# Side-chain swaps in a nanobody against a DUF6514 family protein

The starting design is a 125-residue nanobody (VHH) modelled against a DUF6514 family protein from Eubacteriales; the target sequence may be a single domain of it. All structures and binding effects here are computed predictions, not experimental measurements.

Target: MIRYRAEKRTFQAENATPYESYCLSCERNGTLILQIADLSFSGPSVEQLAEQCNRLGLSPLHLRDVAEDFLAQGLSDGTPL

Starting design: QVQLVESGGGSVQAGGSLRLSCAASGNTSSIDIIGWFRQGPGKEREGVASIDISDGATYYTDSVKGRFTISQDNAKNTIYLQMNSLKPEDTAMYFCAGLVFGIGIYYYDDVNYYWGRGTQVTVSS

A model of the two together, with the target as the first chain:
Amino acid sequence: MIRYRAEKRTFQAENATPYESYCLSCERNGTLILQIADLSFSGPSVEQLAEQCNRLGLSPLHLRDVAEDFLAQGLSDGTPL
Amino acid sequence: QVQLVESGGGSVQAGGSLRLSCAASGNTSSIDIIGWFRQGPGKEREGVASIDISDGATYYTDSVKGRFTISQDNAKNTIYLQMNSLKPEDTAMYFCAGLVFGIGIYYYDDVNYYWGRGTQVTVSS
Repeated sequence: MIRYRAEKRTFQAENATPYESYCLSCERNGTLILQIADLSFSGPSVEQLAEQCNRLGLSPLHLRDVAEDFLAQGLSDGTPL
Repeated sequence: QVQLVESGGGSVQAGGSLRLSCAASGNTSSIDIIGWFRQGPGKEREGVASIDISDGATYYTDSVKGRFTISQDNAKNTIYLQMNSLKPEDTAMYFCAGLVFGIGIYYYDDVNYYWGRGTQVTVSS
């Protein structure tokens, strides 16, 4: 069974202060198989996206396009790109 | 390395049918999900249908449900997209794509995707 969820993670570039950001995780039978890392600082936005993906029964094949549409719509909040 | 080659595109009148094929060659045992994208004139590429190679689970975008059917022939490393009740809105370049899962974390770039060159489908009214 494919499930999507928001996951908060800590990231750190070289010689920089660590920061937290939200990822969109894709699991198959409880095992993490794909992740869009560092997607947005807004947990609620990524949680909403994960719920959309679950409602649609989104195939992992199409996950990247969905994530790109999310970013293009400007829904990521304060994420430096 | 995996190569994907599409075939079966062409021109058809609205209401007609076509069947697309995607032949996979190379290290094909690593592909976990395979399916179809399409890009119409002046539009962004969109997902159409996919099949999980291990359990046969299928996915269809809403605009094609009930009209398109994806299937596989693992003996020949081929998947098919049967397209019935075609509409002018289905006119697009259709691409076969394969996704390889891995251990750990993937970024959302193209590193685990394989793409075919595409086959044109044109539906006239």

Numbering is sequential along each chain, not by an antibody scheme. The binder's Ile33 and Leu99 rest against target Pro60 and Leu61, while its Phe37, Ser50 and Tyr113 also meet Leu61. In CDR2, Tyr59 covers target Gly57, Leu58, Ser59 and His62, and Asp52, Ser54 and Asp55 engage target Arg28. CDR3 reaches from target Ile33 and Leu34 to Arg64. Each step is compared with the reference, the best design so far.

## Step 1: I34M+Y106V+V111A

For the I34M+Y106V+V111A variant, predicted affinity holds about steady. Binder residue 34 only grazes target Leu61 before and after, and residue 111 stays free of the target. Val106 keeps the tyrosine's contact with target Leu34 and adds a backbone hydrogen bond to Gln35, suggesting that the ring is dispensable. The starting design remains the reference.

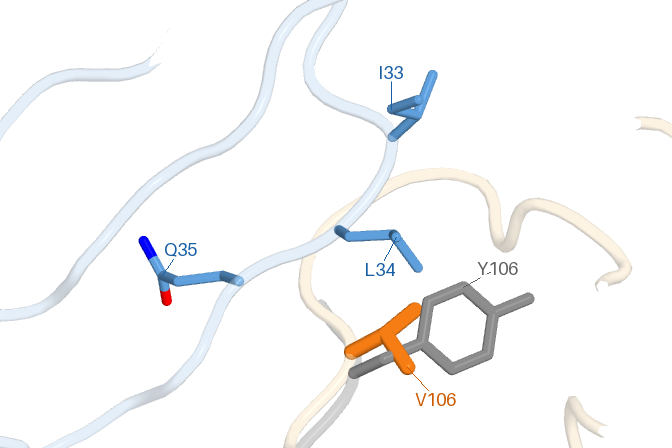
Y106V beside target Ile33, Leu34 and Gln35, with the old side chain gray, the new one orange and the target's residues blue. Only one of the repeated predictions is pictured each time, with dashes for its possible hydrogen bonds; only those that persist from model to model count as bonds in the text.

## Step 2: I34V+Y59E+F101Y

Introduce I34V+Y59E+F101Y and the result is a large decline in predicted binding. The variant has no reliable placement, so only the old contacts offer clues. Glutamate replaces the ring spanning target Gly57 to Ser59 and His62, and Tyr101 brings a hydroxyl to nonpolar Ile33, Leu34 and Pro60. Either could cost more than shortening the binder's marginal Ile34.

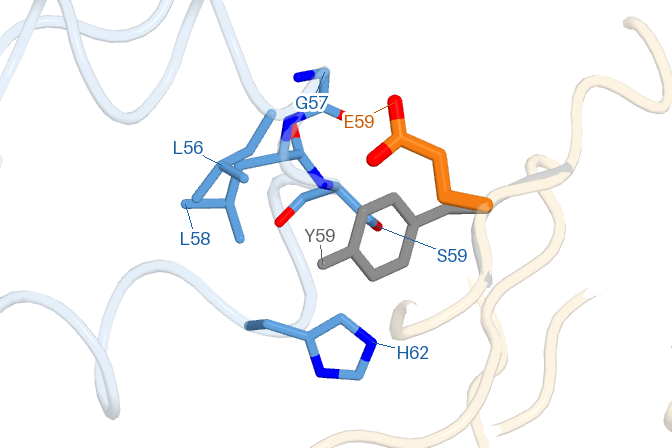
Y59E overlaid on the reference pose, with target Gly57, Leu58, Ser59 and His62.

## Step 3: A97I+I105L+Y107D

The sequence containing A97I+I105L+Y107D is predicted to bind more loosely, and its position is uncertain. In the reference, Ala97 only brushes target Leu61, and Ile105 brushes Arg9 and Gln35. Tyr107 lies against target Ala37, whose methyl group offers an aspartate nothing, although added bulk at 97 may also matter.

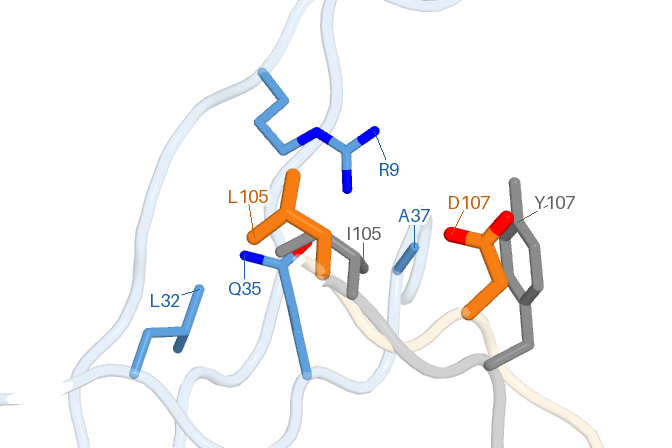
I105L and Y107D near target Arg9, Leu32, Gln35 and Ala37.

## Step 4: S54G+D55G+D110N

If you make S54G+D55G+D110N, predicted binding goes down. No dependable complex emerges. The glycines remove a hydrogen bond and a salt bridge to target Arg28, and Asn110 lacks the charge that pairs with Arg64 in this reference. The combined loss is a plausible cause.

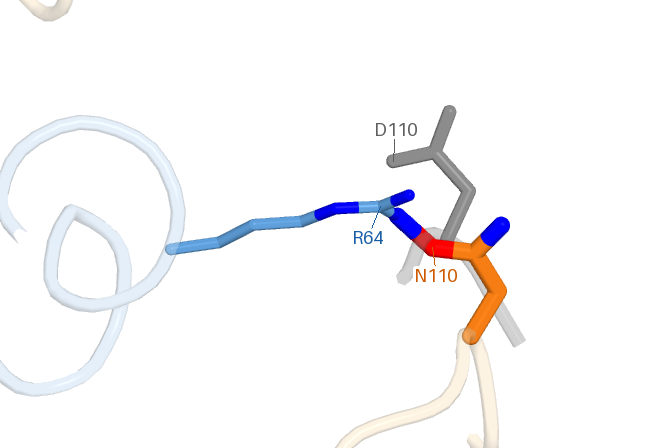
D110N beside target Arg64.

## Step 5: S54D+I105T+D110R+Y113I

For the S54D+I105T+D110R+Y113I variant, modelled affinity declines sharply, with the docking unresolved. Arg110 turns the salt bridge with target Arg64 into a likely repulsion. Ile113 gives up a tyrosine that touches Leu61 and Arg64 and hydrogen-bonds to the Leu61 backbone. The effects of Asp54, near target Arg28, and peripheral Thr105 cannot be separated from these.

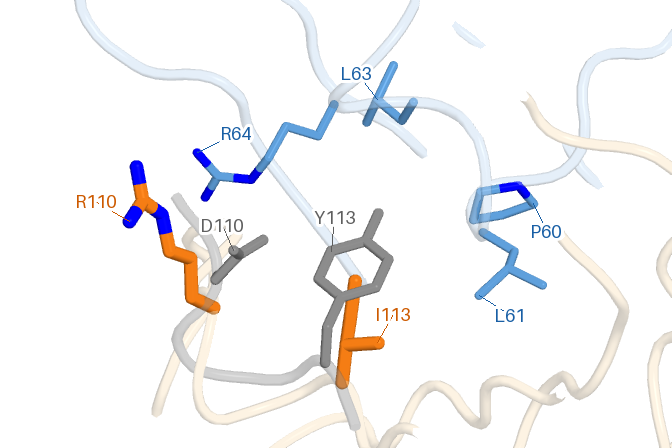
Y113I and D110R with target Pro60, Leu61, Leu63 and Arg64.

## Step 6: D55N+L99Y+Y108G

Introduce D55N+L99Y+Y108G and predicted binding suffers a large decline. The model finds no convincing fit. Asn55 cannot form the salt bridge to target Arg28, Tyr99 may crowd Pro60 and Leu61, and Gly108 deletes a ring that meets Arg64, Glu68 and Leu71.

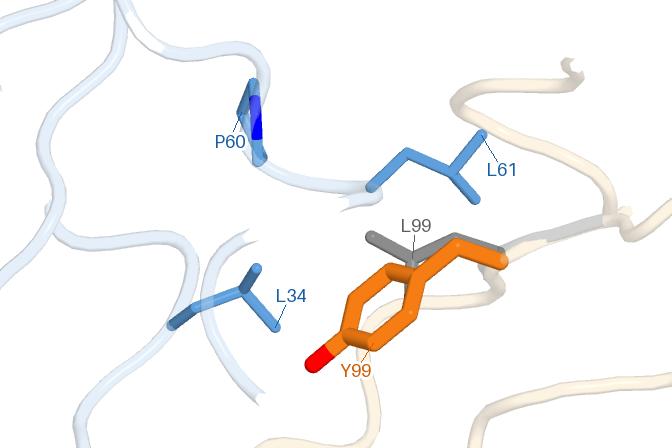
L99Y overlaid on the reference pose, with target Leu34, Pro60 and Leu61.

## Step 7: S54Y+L99R+Y107M

The sequence containing S54Y+L99R+Y107M is expected to bind far more loosely, and its orientation is unclear. Arginine brings length and charge to nonpolar target Pro60 and Leu61, probably a poor substitute for leucine. The other swaps replace the serine bonded to target Arg28 and the ring against Ala37.

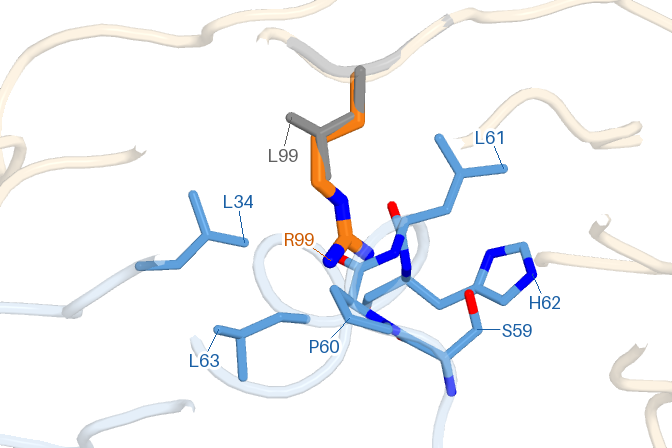
L99R overlaid on the reference pose, with target Leu34 and Ser59 through Leu63.

## Step 8: I33D+F101Y+I105T

If you make I33D+F101Y+I105T, computed binding goes down steeply, leaving no trustworthy complex. The binder's Ile33 and Phe101 both touch target Pro60, and Ile33 also meets Leu61. Burying a carboxylate and a hydroxyl there would likely be costly, whereas residue 105 has little contact to lose.

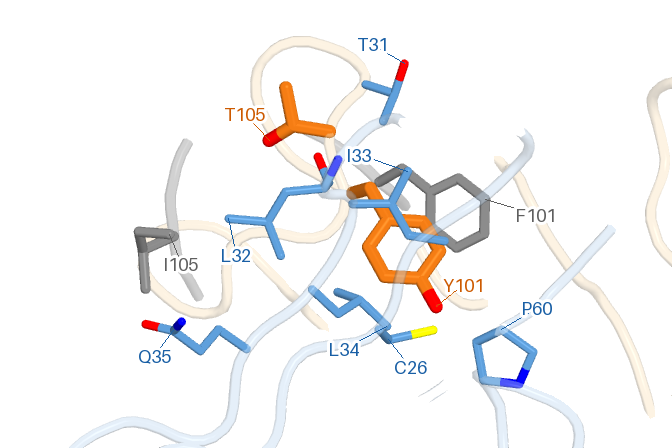
F101Y and I105T overlaid on the reference pose, with target Thr31 through Gln35 and Pro60.

## Step 9: I33L+L99W+Y107F

For the I33L+L99W+Y107F variant, predicted affinity declines markedly, and the binder has no settled position. All three new side chains are hydrophobic, which points to shape. Tryptophan may be too large for target Pro60 and Leu61, and Leu33 changes the branching against the same pair. Phe107, near target Ala37, loses only a hydroxyl.

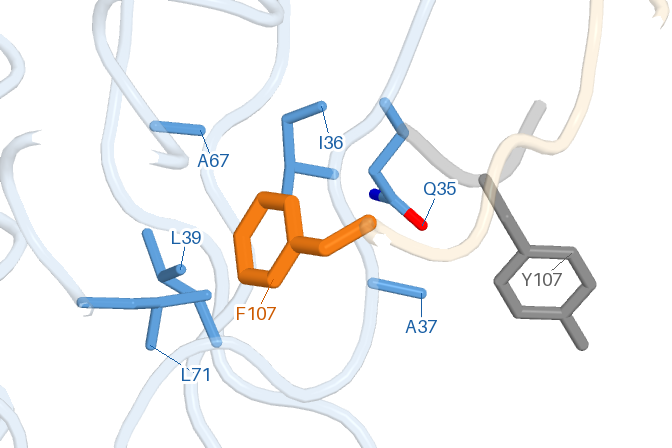
Y107F overlaid on the reference pose, with target Gln35, Ile36, Ala37 and Leu71.

## Step 10: G35A+Y107H+D110Q

Introduce G35A+Y107H+D110Q and a large decline in modelled binding follows, without a credible docking. Ala35 adds a methyl group where glycine skims target Leu61, possibly crowding it. His107 offers target Ala37 a smaller, more polar ring, and Gln110 forfeits the salt bridge to Arg64. The starting design is still the reference.

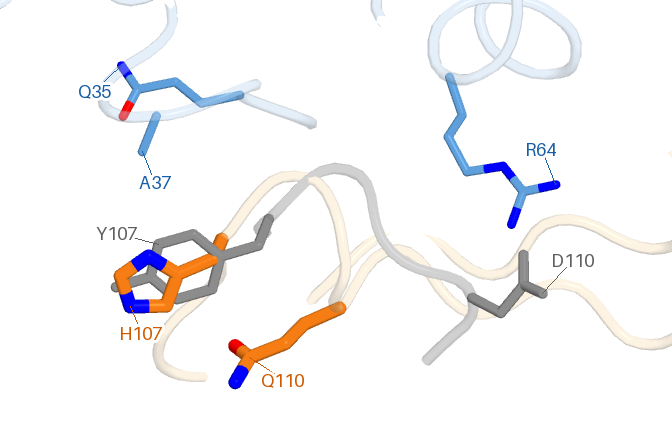
Y107H and D110Q overlaid on the reference pose, with target Gln35, Ala37 and Arg64.

## Step 11: I33Y+F101I+I105S+Y106V

The sequence containing I33Y+F101I+I105S+Y106V is predicted to bind far more tightly and becomes the reference. Tyr33 keeps target Pro60, releases Leu61 and hydrogen-bonds to Arg28, so it serves both a nonpolar and a polar partner. Ile101 narrows its contacts to target Ile33, and Ser105 is clear of the target. Val106 moves from target Leu34 to Ile33 and forms a backbone hydrogen bond with Gln35.

Elsewhere, the binder's Phe37 gains target Asp65, and its Val111 gains Leu34. Smaller CDR3 side chains may let the loop settle along the target strand. Val106 brought no gain in step 1, however, so the credit belongs to the combination.

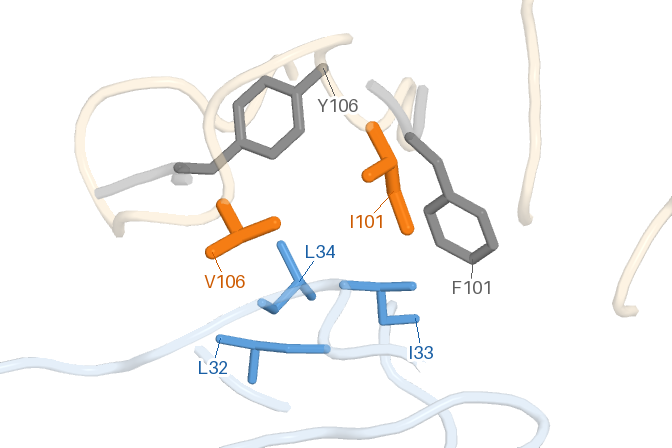
Y106V and F101I with target Leu32, Ile33 and Leu34, the old binder overlaid on the new pose.

## Step 12: S50T+L99G+V106L

If you make S50T+L99G+V106L, predicted binding goes down heavily, and the placement becomes unreliable. Glycine strips away the side chain covering target Pro60 and Leu61. Thr50 adds bulk where serine hydrogen-bonds to target Ser59 beside Leu61 and His62, and Leu106 may disturb the fit against Ile33 and Gln35.

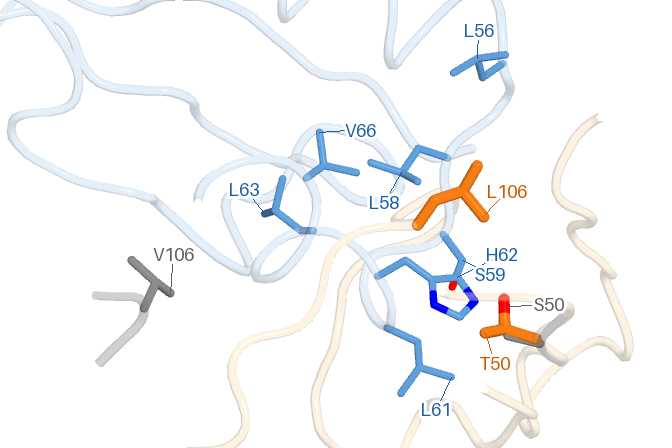
V106L and S50T overlaid on the reference pose, with target Ser59, Leu61 and His62.

## Step 13: S54D+I103P+N112E

For the S54D+I103P+N112E variant, predicted affinity improves, and it becomes the reference. Asp54 loses the serine's hydrogen bond and only grazes target Arg28, while residues 103 and 112 make no lasting contact before or after.

The binder's Ser105 now meets target Leu32 and Ile33, and Val106 trades its packing against Ile33 for a backbone hydrogen bond to it. The step 11 gains at binder Phe37 and Val111 disappear. Proline may stiffen CDR3, and Asp54 may attract Arg28 at a distance, but the contacts do not clearly explain the improvement.

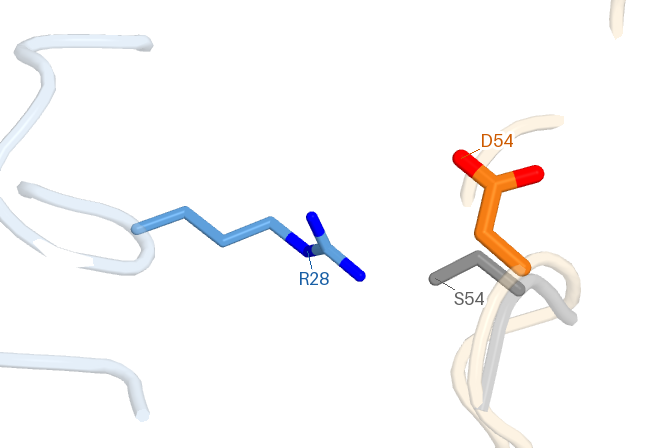
S54D beside target Arg28.

## Step 14: G35Y+G104K+Y108S+V111A

Introduce G35Y+G104K+Y108S+V111A and the computed result is a large decline in binding, with no well-defined complex. Large side chains replace glycines that skim target Leu61 (binder 35) and Leu32 and Ile33 (binder 104), where room may be scarce. Ser108 removes a ring that now touches target Leu34, Ile36 and Arg64. Val111 has only marginal contacts to lose.

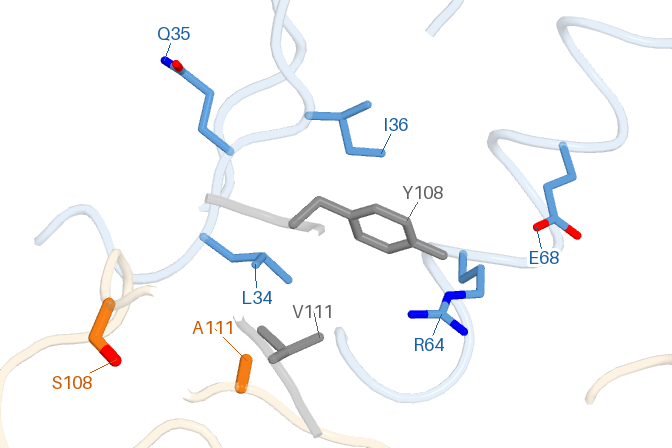
Y108S and V111A overlaid on the reference pose, with target Leu34, Gln35, Ile36 and Arg64.

## Step 15: A57T+D110N+V111A

The sequence containing A57T+D110N+V111A is predicted to bind more tightly and becomes the reference. Residue 57 stays off the target, and residue 111 still only brushes Leu34 and Arg64. Asp110 has no stable partner by this stage, whereas Asn110, whose amide can donate hydrogen bonds, reaches the backbone of target Ile33. This may explain the gain: unlike in step 4, no salt bridge is sacrificed.

The binder's Phe37 regains target Asp65. Val106 takes over Leu32 and Ile33 from Ser105 but loses its backbone bond to Ile33.

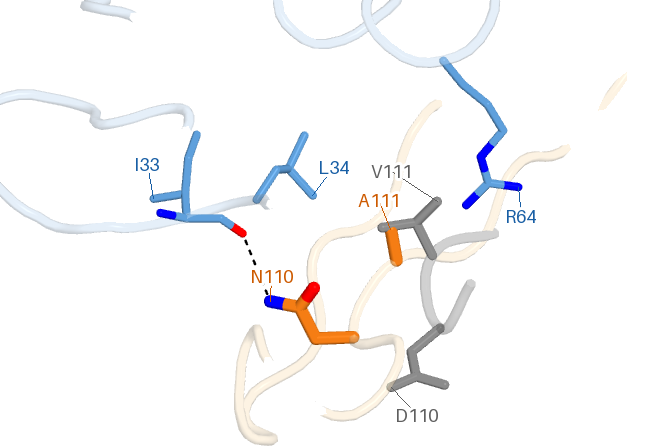
V111A and D110N with target Ile33, Leu34 and Arg64.

## Step 16: Y33F+S50E+Y107T

If you make Y33F+S50E+Y107T, expected binding goes down sharply. Phe33 actually touches more of the target, adding Ile2, Arg28, Ile33 and Leu61 to Pro60. Glu50 keeps the hydrogen bond to target Ser59 but loses His62, and brings a charge beside Leu61. Thr107 largely abandons the tyrosine's contacts with target Arg9, Leu32 and Gln35.

Target Arg28 exchanges binder Asp55 for Asp32, binder Phe37 loses Asp65, and Tyr59 loses Gly57. New backbone bonds from residues 106 and 108 to target Gln35 apparently do not compensate.

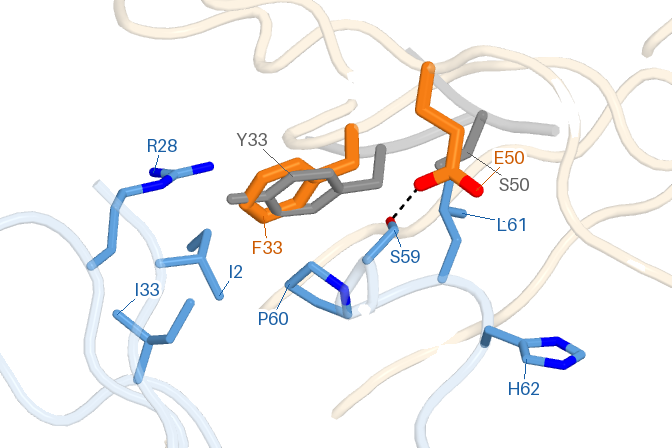
Y33F and S50E with target Ile2, Arg28, Ile33 and Ser59 through His62.

## Step 17: Y33L+I34M+D54N+D109T

For the Y33L+I34M+D54N+D109T variant, modelled affinity declines steeply. Leu33 retains target Pro60, and the other three sites remain marginal: 34 near Leu61, 54 near Arg28, and 109 shifting from Arg64 to Gln35. The cost may be indirect. Although the binder's Tyr113 gains target Leu61, its Tyr59 loses Gly57 and His62, and Val106 loses Ile33.

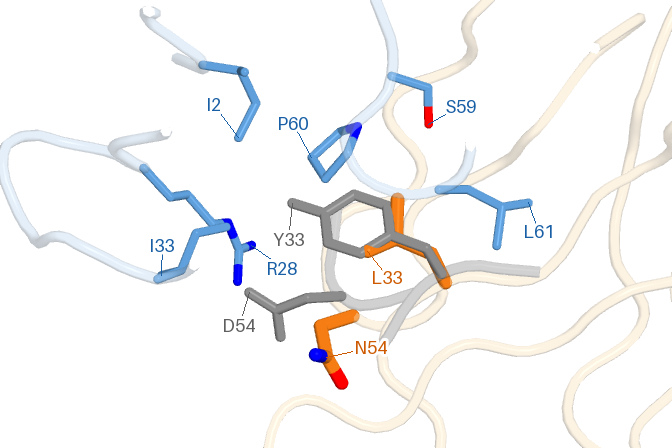
Y33L and D54N with target Arg28, Ser59, Pro60 and Leu61.

## Step 18: Y33L+D54S+Y107G

Introduce Y33L+D54S+Y107G and predicted binding shows a large decline. Leu33 keeps target Pro60 and Ser54 restores the hydrogen bond to Arg28, but Gly107 loses Arg9 and Leu32 and only skims Gln35. Binder Tyr108 gains target Ile36 and Arg64, and Tyr113 bonds to the Leu61 backbone, yet Tyr59 loses Gly57 and His62, and Leu99 loses Pro60. As in steps 16 and 17, replacing Tyr33 accompanies reduced contact at Tyr59, suggesting that it helps seat the binder.

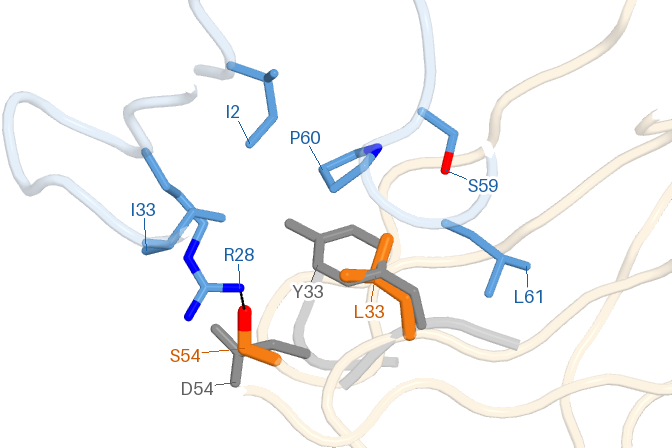
Y33L and D54S with target Arg28, Ser59, Pro60 and Leu61.

## The resulting design and the target's preferences

The best design comes from step 15 and carries the swaps of steps 11, 13 and 15. It is predicted to bind far better than the start, with a confidently modelled interface.

Final design: QVQLVESGGGSVQAGGSLRLSCAASGNTSSIDYIGWFRQGPGKEREGVASIDIDDGTTYYTDSVKGRFTISQDNAKNTIYLQMNSLKPEDTAMYFCAGLVIGPGSVYYDNAEYYWGRGTQVTVSS

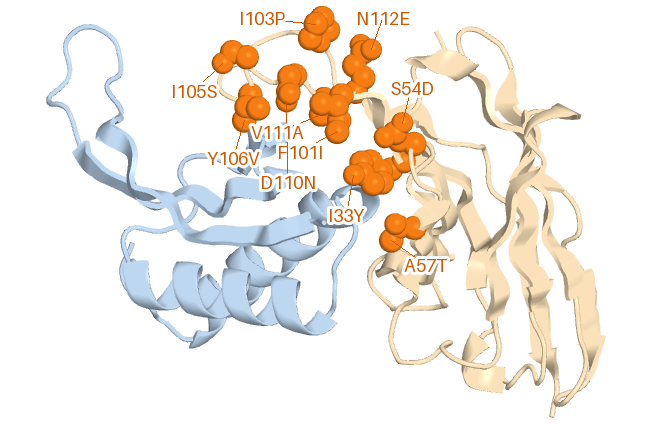
The whole final complex, target pale blue and binder pale orange, with side chains that differ from the start as orange spheres.

Because no swap is tested alone, these preferences are inferences. The predictions favor a close-fitting hydrophobic cover for target Pro60 and Leu61, supplied by binder Tyr33, Phe37 and Leu99. Beside it they favor a small hydrogen-bonding Ser50 for target Ser59, and the broad Tyr59 ring across Gly57 to Ser59 and His62. Along the target strand from Leu32 to Gln35, they favor compact, branched Ile101 and Val106, aromatic Tyr107, and Asn110 as a backbone partner. Acidic Asp52 and Asp55 suit target Arg28, while binder Arg45 pairs with Asp65 and Tyr113 lies against Arg64.

The predictions argue against larger, charged or absent side chains at binder position 99, filling the glycines at 35 and 104, and giving up tyrosine at 33, 59 or 107. They also caution against choosing by added contacts alone, since several variants gain contacts yet fare far worse.